Q: The target is a response regulatory domain-containing protein from Arcobacteraceae, and the binder is a nanobody. Both are numbered sequentially along the chains shown.
Target sequence: MLDKIKSELKKLDILIVEDGKDIINIMDRTFKMVVNNIALANDGVEALEHYKNKKPDLILTDLRMPHMDGVEFVKKLREEDLNTPIIVITAYEEDLEEEDRKLVNAIFSKPINFIALINKIDELI
Starting nanobody, the first template: DVQLVESGGGLVQPGGSLRLSCAASGDISSFNGMGWYRQAPGKQRELVATIYRLGHTYYADSVKGRFTISRDNAKNTVYLQMNSLRPEDTAVYYCNARKTSWGEPLTEYWGQGTLVTVSS

Folding the sequences together gives this model.
């Protein structure tokens, strides 16, 4: 199982959007051993700039972030991209209104269960 | 490595103006964002203003309408124009720059700070 997931995940370029320094560093260290490439952003403005530079295969985003939050980020992204998988990872699932939940592919609660997250990523790719 | 050097701080009366400058030793067009933070005695460092690579700006609510962030890429300098200064703006102001790109870690750079004192 791990060998099969390892093969598919190593092809992914992922964008991680999270304003918490400790959490984003843990995610970076965890995923950089597993995926092809990573871009890190601390808010939705940085995330959109990375997206415009290179379209990711998958986006992992928090909701509560400074300046442009995750809800606004997802809405702006979906104005031009309906297909890139988006996984929300948040302590505040209630910030995502029912109508906006249709814009994302999965929602995970913090604290992060990385095994469950990796399994979900494999399902979506 | 990138060095950030702030200047323009000083003593000013309430209602006055100051312009802070942050000179970078490297090409600032390569940073994803640059900005200003401030720290008053006994308080946590707080964000004041940010300018992103593509020109988008954000301001703390406490400074909106009074402060303006801008940059001059040719001079590798970011500015903070501070108008209508109040005693609660008294703090050490730090320049910050953020660099992140595909395949690289997120890196932050900080200046040494410049003191702004607003007092009658």
Everything said here about structure or binding is a computer prediction, with nothing measured in the lab. The first variant carries G103E in CDR3. What happens?

A: It is predicted to bind much more weakly, so the template stays as it is. In the template, the backbone of binder G103 hydrogen-bonds with target N37 and, backbone to backbone, with target I38, at a strand edge. With E103 the model finds no placement it trusts, so there are no new contacts to read. A plausible reason is that a large, charged side chain does not suit a spot held by a bare glycine.

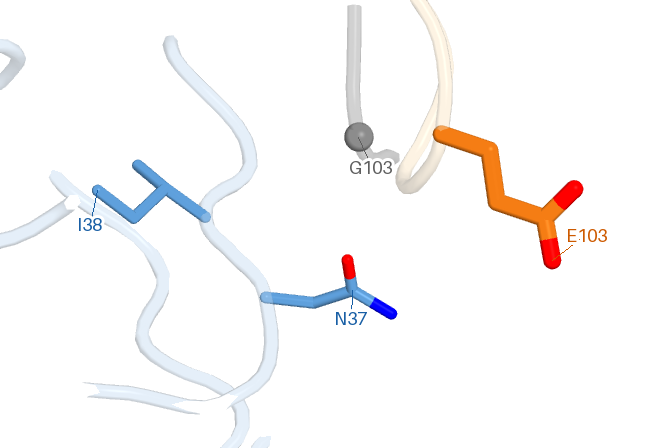
Close-up of G103E, with the old side chain in gray, the new one in orange and target residues N37 and I38 in blue. Dashes in these pictures mark polar contacts in a single prediction; the text goes by what most predictions agree on, which may be fewer bonds.

Q: Nearby in CDR3, what does S101T do?

A: Predicted affinity is essentially unchanged, and S101 is kept. Binder S101 has only light contact with target I38 and H50, and T101 has the same. The replacement adds one methyl group and keeps the hydroxyl, a small change at a position that does little here.

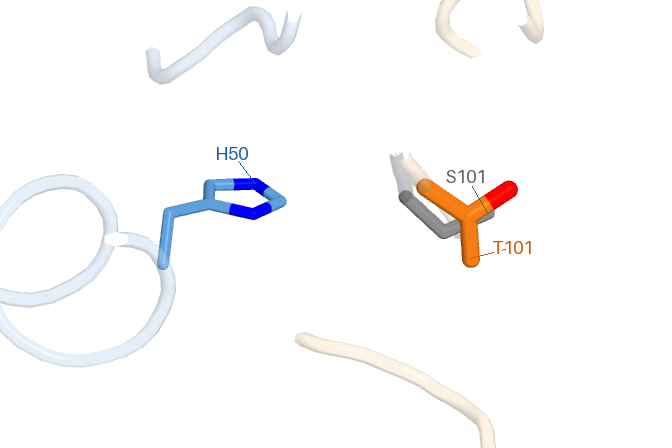
Close-up of S101T beside target residue H50.

Q: One position earlier, what about T100S?

A: This variant is predicted to bind more tightly, and S100 is carried forward into the template. The side chain of T100 hydrogen-bonds to the backbone of target L40 and rests against target H50. S100 keeps the bond to L40, and its own backbone gains a hydrogen bond to H50. Serine probably helps by being smaller while still offering a hydroxyl.

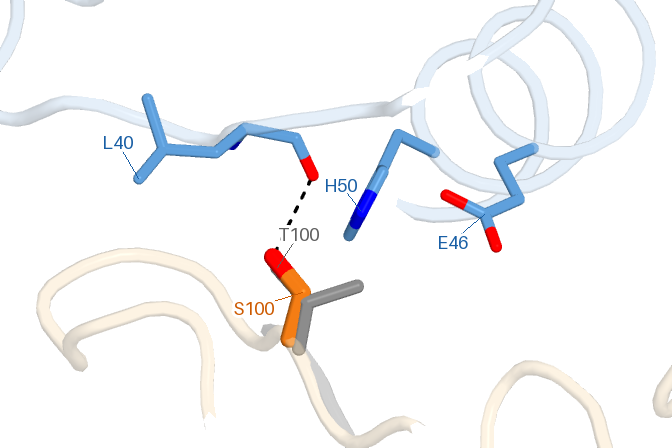
Close-up of T100S with target residues L40, E46 and H50.

Q: Turning to CDR2, how does Y58R fare?

A: It comes out behind in the prediction, and Y58 stays. Y58 lies against target H67. R58 reaches more of the target: it touches V45, H67 and M68, hydrogen-bonds to the backbone of H67 and forms a salt bridge with E72. Elsewhere, though, binder Y52 loses its hydrogen bond to H67 and binder H56 loses its contact with V45. Those losses, along with the missing aromatic ring, may outweigh the new salt bridge.

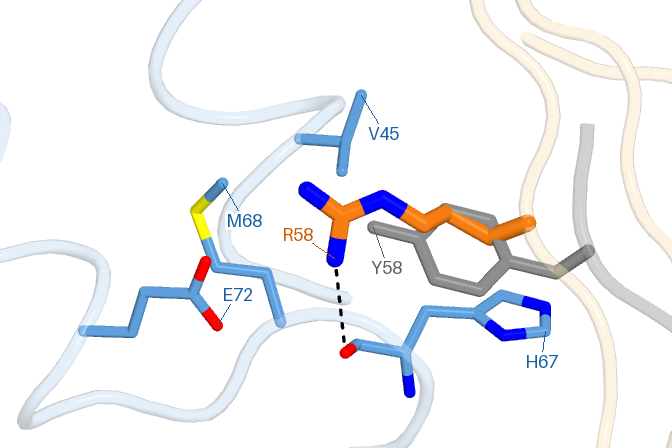
Close-up of Y58R with target residues V45, H67, M68 and E72.

Q: Also in CDR2, what does L54V change?

A: Very little: the prediction puts it level with the template, which keeps L54. The leucine sits against target E49, and its backbone hydrogen-bonds to that residue. V54 makes only light contact with V45 and E49. Meanwhile binder N32 picks up a hydrogen bond to E49, and binder T50 and Y52 both settle against H67. These gains may offset what is lost, including the contact between binder H56 and V45.

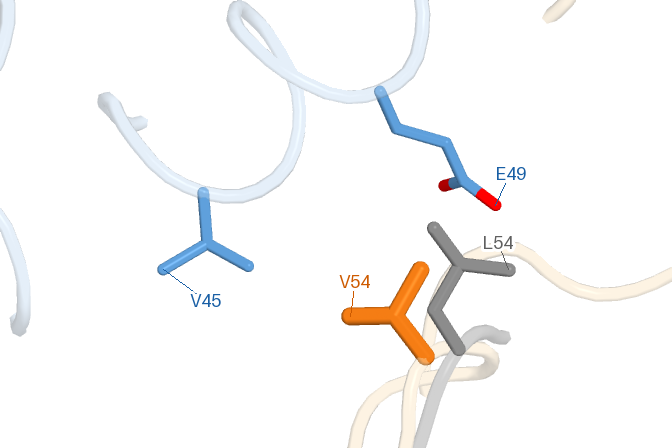
Close-up of L54V with target residues V45 and E49.

Q: Back in CDR3, what follows from W102S?

A: It is predicted to weaken binding, and W102 remains. The tryptophan spreads over target D13, I14, N37, I38, A39, K54 and P56. S102 gives all of that up for one hydrogen bond to target D28, and the whole binder shifts on the surface. The hydrogen bonds from S100 to L40 and from G103 to N37 disappear too. A small polar side chain most likely cannot replace such a broad aromatic contact.

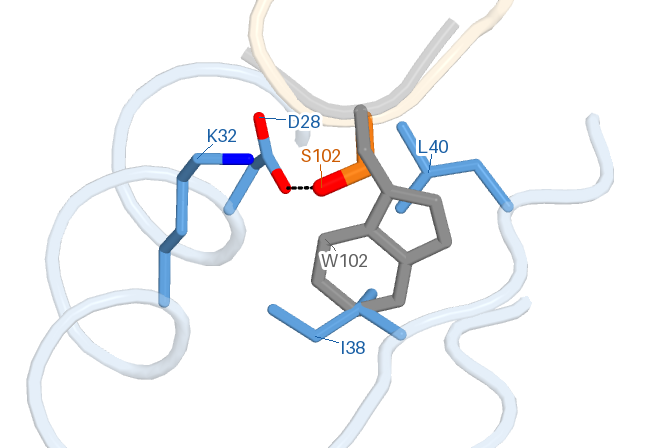
Close-up of W102S, with the old binder laid onto the new pose, near target residues D28, K32, I38 and L40.

Q: And Y52R, in CDR2?

A: Predicted affinity drops sharply, so Y52 is retained. Y52 hydrogen-bonds to target D43 and H67 and lies against D43, V45 and E46. With two acidic residues there, arginine might look suitable on charge alone, yet the model reaches no dependable pose. Losing the aromatic ring is a likely cause, although without a pose the contacts cannot confirm it.

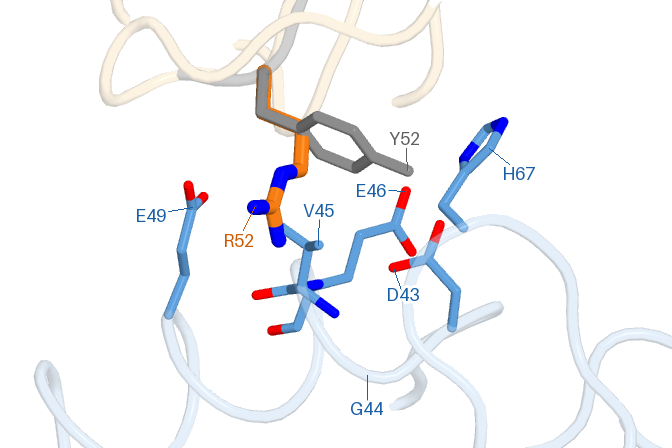
Close-up of Y52R, laid onto the earlier design's pose, with target residues D43, G44, V45, E46, E49 and H67.

Q: Position 100 now holds serine. What does S100Y do?

A: It is predicted to bind far more weakly, and S100 stays. The serine's side chain hydrogen-bonds to the backbone of target L40, while its backbone bonds to H50. With Y100 the model is unsure how the binder sits at all. Tyrosine also has a hydroxyl, so its much greater size is the likelier problem.

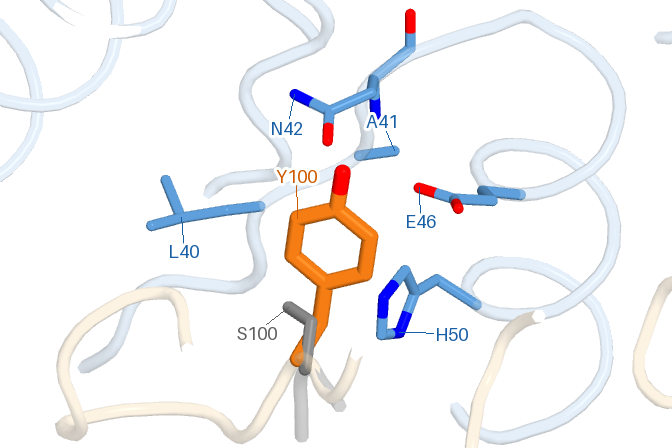
Close-up of S100Y, laid onto the earlier design's pose, with target residues L40, A41, N42, E46 and H50.

Q: What about Y58H, a different replacement at position 58?

A: This one also comes out behind in the prediction, and the template does not change. H58 still rests against target H67, just as Y58 does, so the listed contacts do not account for the drop. One possibility is that histidine's smaller, more polar ring covers H67 less well.

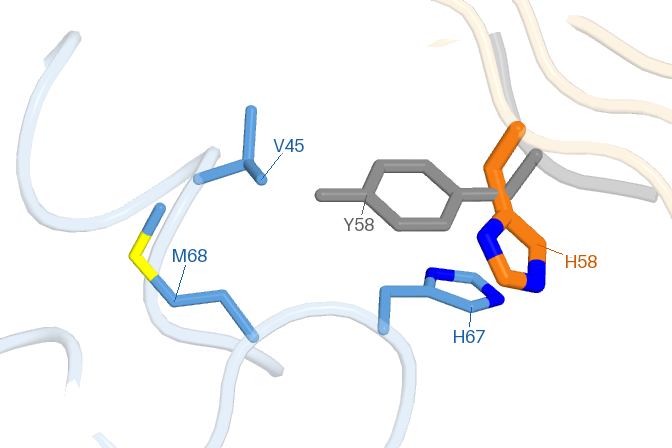
Close-up of Y58H with target residues V45, H67 and M68.

Q: Still in CDR2, how does H56T do?

A: Predicted affinity increases, and T56 joins S100 in the template. Both H56 and T56 lie against target V45, so the contacts look the same before and after and do not explain the gain. Threonine is smaller and has no ring, which may suit this spot better, but that is only a guess.

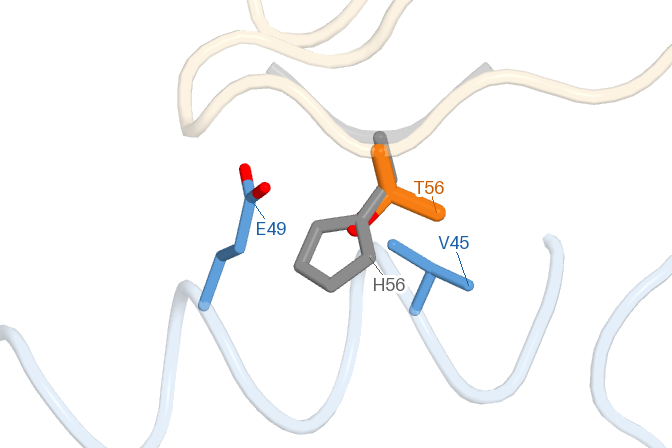
Close-up of H56T with target residues V45 and E49.

Q: Position 54 again, this time L54I?

A: There is no real change in predicted binding, so L54 is kept. I54 only grazes target E49, and the backbone hydrogen bond from this position is gone. In exchange, binder N32 hydrogen-bonds to E49, binder R53 forms a salt bridge with it, and W102 bonds to the backbone of H50. As with valine, nearby gains may balance the loss.

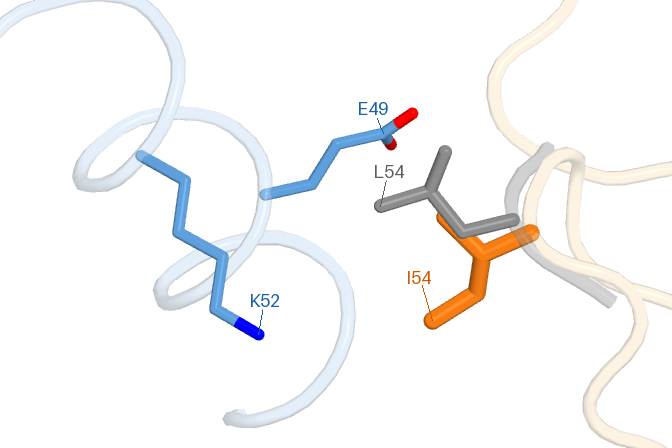
Close-up of L54I with target residues E49 and K52.

Q: The next variant combines T56I, Y58H, W102Y and L106I. What is the result?

A: Together they are predicted to weaken binding, and none is carried forward. I56 still touches target V45. H58 hydrogen-bonds to H67 but loses V45. Y102 keeps most of the tryptophan's contacts, though not P56, and I106 keeps L40 but not I24. Both of G103's hydrogen bonds, to N37 and I38, are lost. Y58H is also unfavorable alone, so it may contribute, but the shares of the other three cannot be separated.

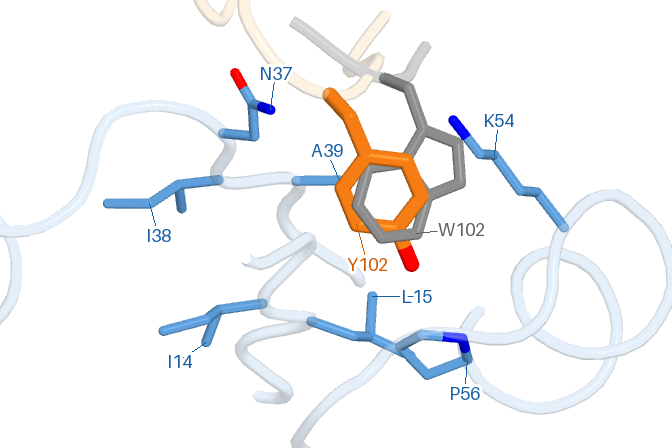
Close-up of W102Y with target residues I14, L15, N37, I38, A39, K54 and P56.

Q: And T56Y, Y58H, S101N and L106V together?

A: This variant also falls behind the template, which is unchanged. Y56 stays on target V45, H58 keeps only H67, N101 touches as lightly as S101 did, and V106 holds L40 but not I24. Binder R98 gains a hydrogen bond to N42, while the salt bridge between binder E108 and target K21 is lost. Y58H is again a plausible contributor, but the result belongs to the set.

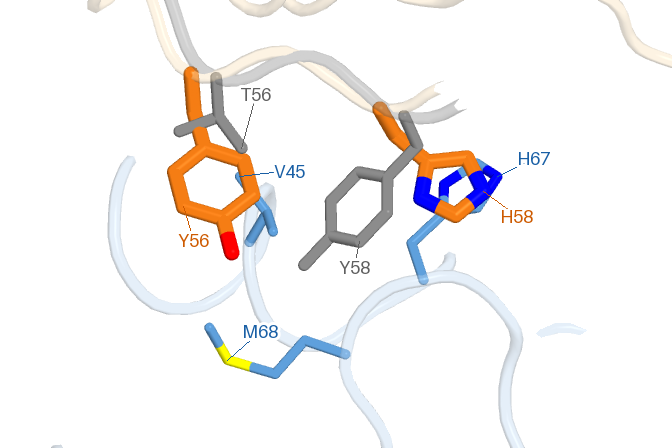
Close-up of Y58H and T56Y with target residues V45, H67 and M68.

Q: Next come G33S in CDR1, T50I in CDR2, and E104S and L106I in CDR3, all at once.

A: The combination is predicted to strengthen binding, and all four replacements enter the template. I50 now sits against target H67, which T50 only brushed; a larger, greasier side chain would be expected to do that. S33 lightly meets E46, S104 stays at the edge of L40, and I106 keeps L40 while giving up I24. Binder R98 also gains contact with N42, including a hydrogen bond. No single replacement can be credited.

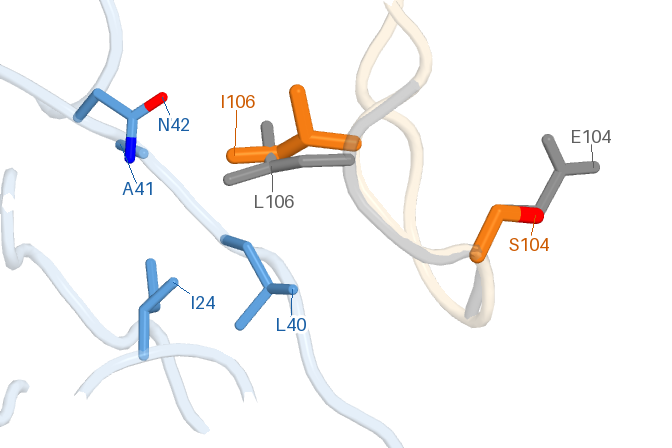
Close-up of L106I and E104S with target residues I24, L40, A41 and N42.

Q: With S33 in place, what does S33T do?

A: Predicted binding holds steady, and S33 stays. T33 loses the light contact with target E46, and the salt bridge between binder E108 and target K21 disappears as well. Since the prediction barely moves, neither contact seems to carry much weight here.

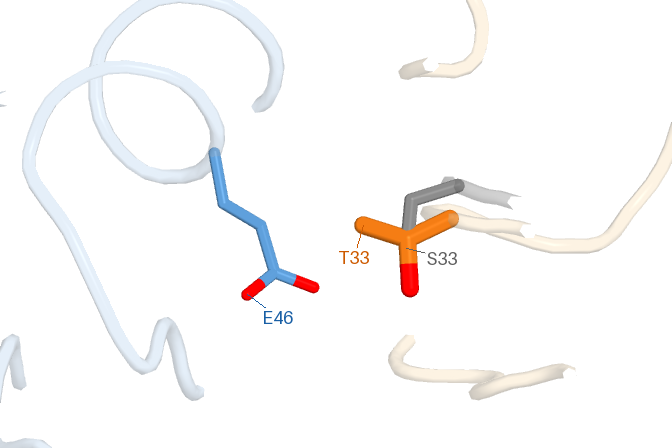
Close-up of S33T beside target residue E46.

Q: What if S33T is joined by Y52K, L54F and S104G?

A: Predicted affinity falls steeply, and the template keeps its residues. The model gives no reliable pose, so no new contacts can be described. S33T makes little difference alone. Y52K puts a positively charged chain where Y52R also does badly, which makes it a reasonable suspect, but L54F and S104G are not tested separately.

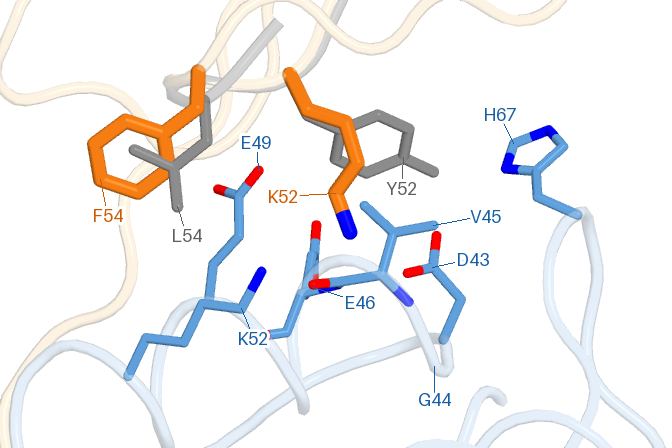
Close-up of L54F and Y52K, laid onto the earlier design's pose, with target residues D43, G44, V45, E46, E49, K52 and H67.

Q: Y52F keeps the ring but drops the hydroxyl. How does it compare?

A: It is predicted to bind more weakly, so Y52 stays. F52 still lies against target D43, V45, E46 and H67, but the hydrogen bonds to D43 and H67 are gone. Here the comparison is clean: the ring alone is not enough, and the hydroxyl appears to matter.

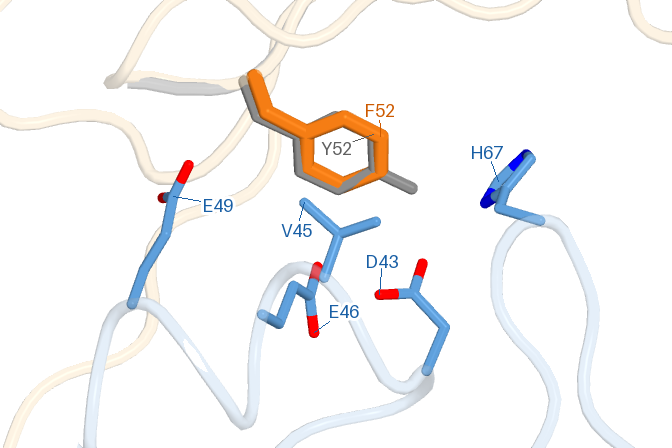
Close-up of Y52F with target residues D43, V45, E46, E49 and H67.

Q: Which design ends up best?

A: The current template does, with G33S, T50I, H56T, T100S, E104S and L106I. It is predicted to bind far more tightly than the starting nanobody, and the model is confident in its pose.
Best design: DVQLVESGGGLVQPGGSLRLSCAASGDISSFNSMGWYRQAPGKQRELVAIIYRLGTTYYADSVKGRFTISRDNAKNTVYLQMNSLRPEDTAVYYCNARKSSWGSPITEYWGQGTLVTVSS

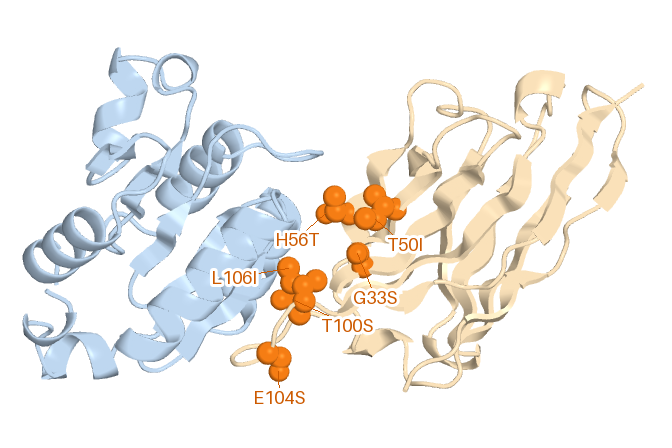
The whole final complex, with the target in pale blue, the binder in pale orange and the side chains that differ from the start as orange spheres.

Q: What does this target want from a binder?

A: The predictions favor an aromatic side chain with a hydroxyl at binder position 52, facing target D43, V45, E46 and H67; arginine and phenylalanine both do worse. They favor tyrosine at 58, against V45 and H67, over arginine or histidine. At 102, a broad aromatic side chain should cover the patch from D13 to P56. Serine is a poor substitute there, and tyrosine appears only within a losing combination.

Position 100 calls for a small hydroxyl side chain beside L40 and H50, with serine ahead of threonine and tyrosine far behind. Glycine is the safe choice at 103, where the backbone bonds to N37 and I38 and glutamate does badly.

Threonine is preferred to histidine at 56, though the contacts do not show why. Isoleucine at 50 and 106 belongs to the best design, but its separate effects are unknown, and L106I also appears in a losing set. Positions 33, 54 and 101 tolerate the small, conservative replacements tried alone. Above all, avoid bulk or charge at the tight CDR3 positions 100 and 103, and do not trade the key aromatic residues for charged or small polar ones.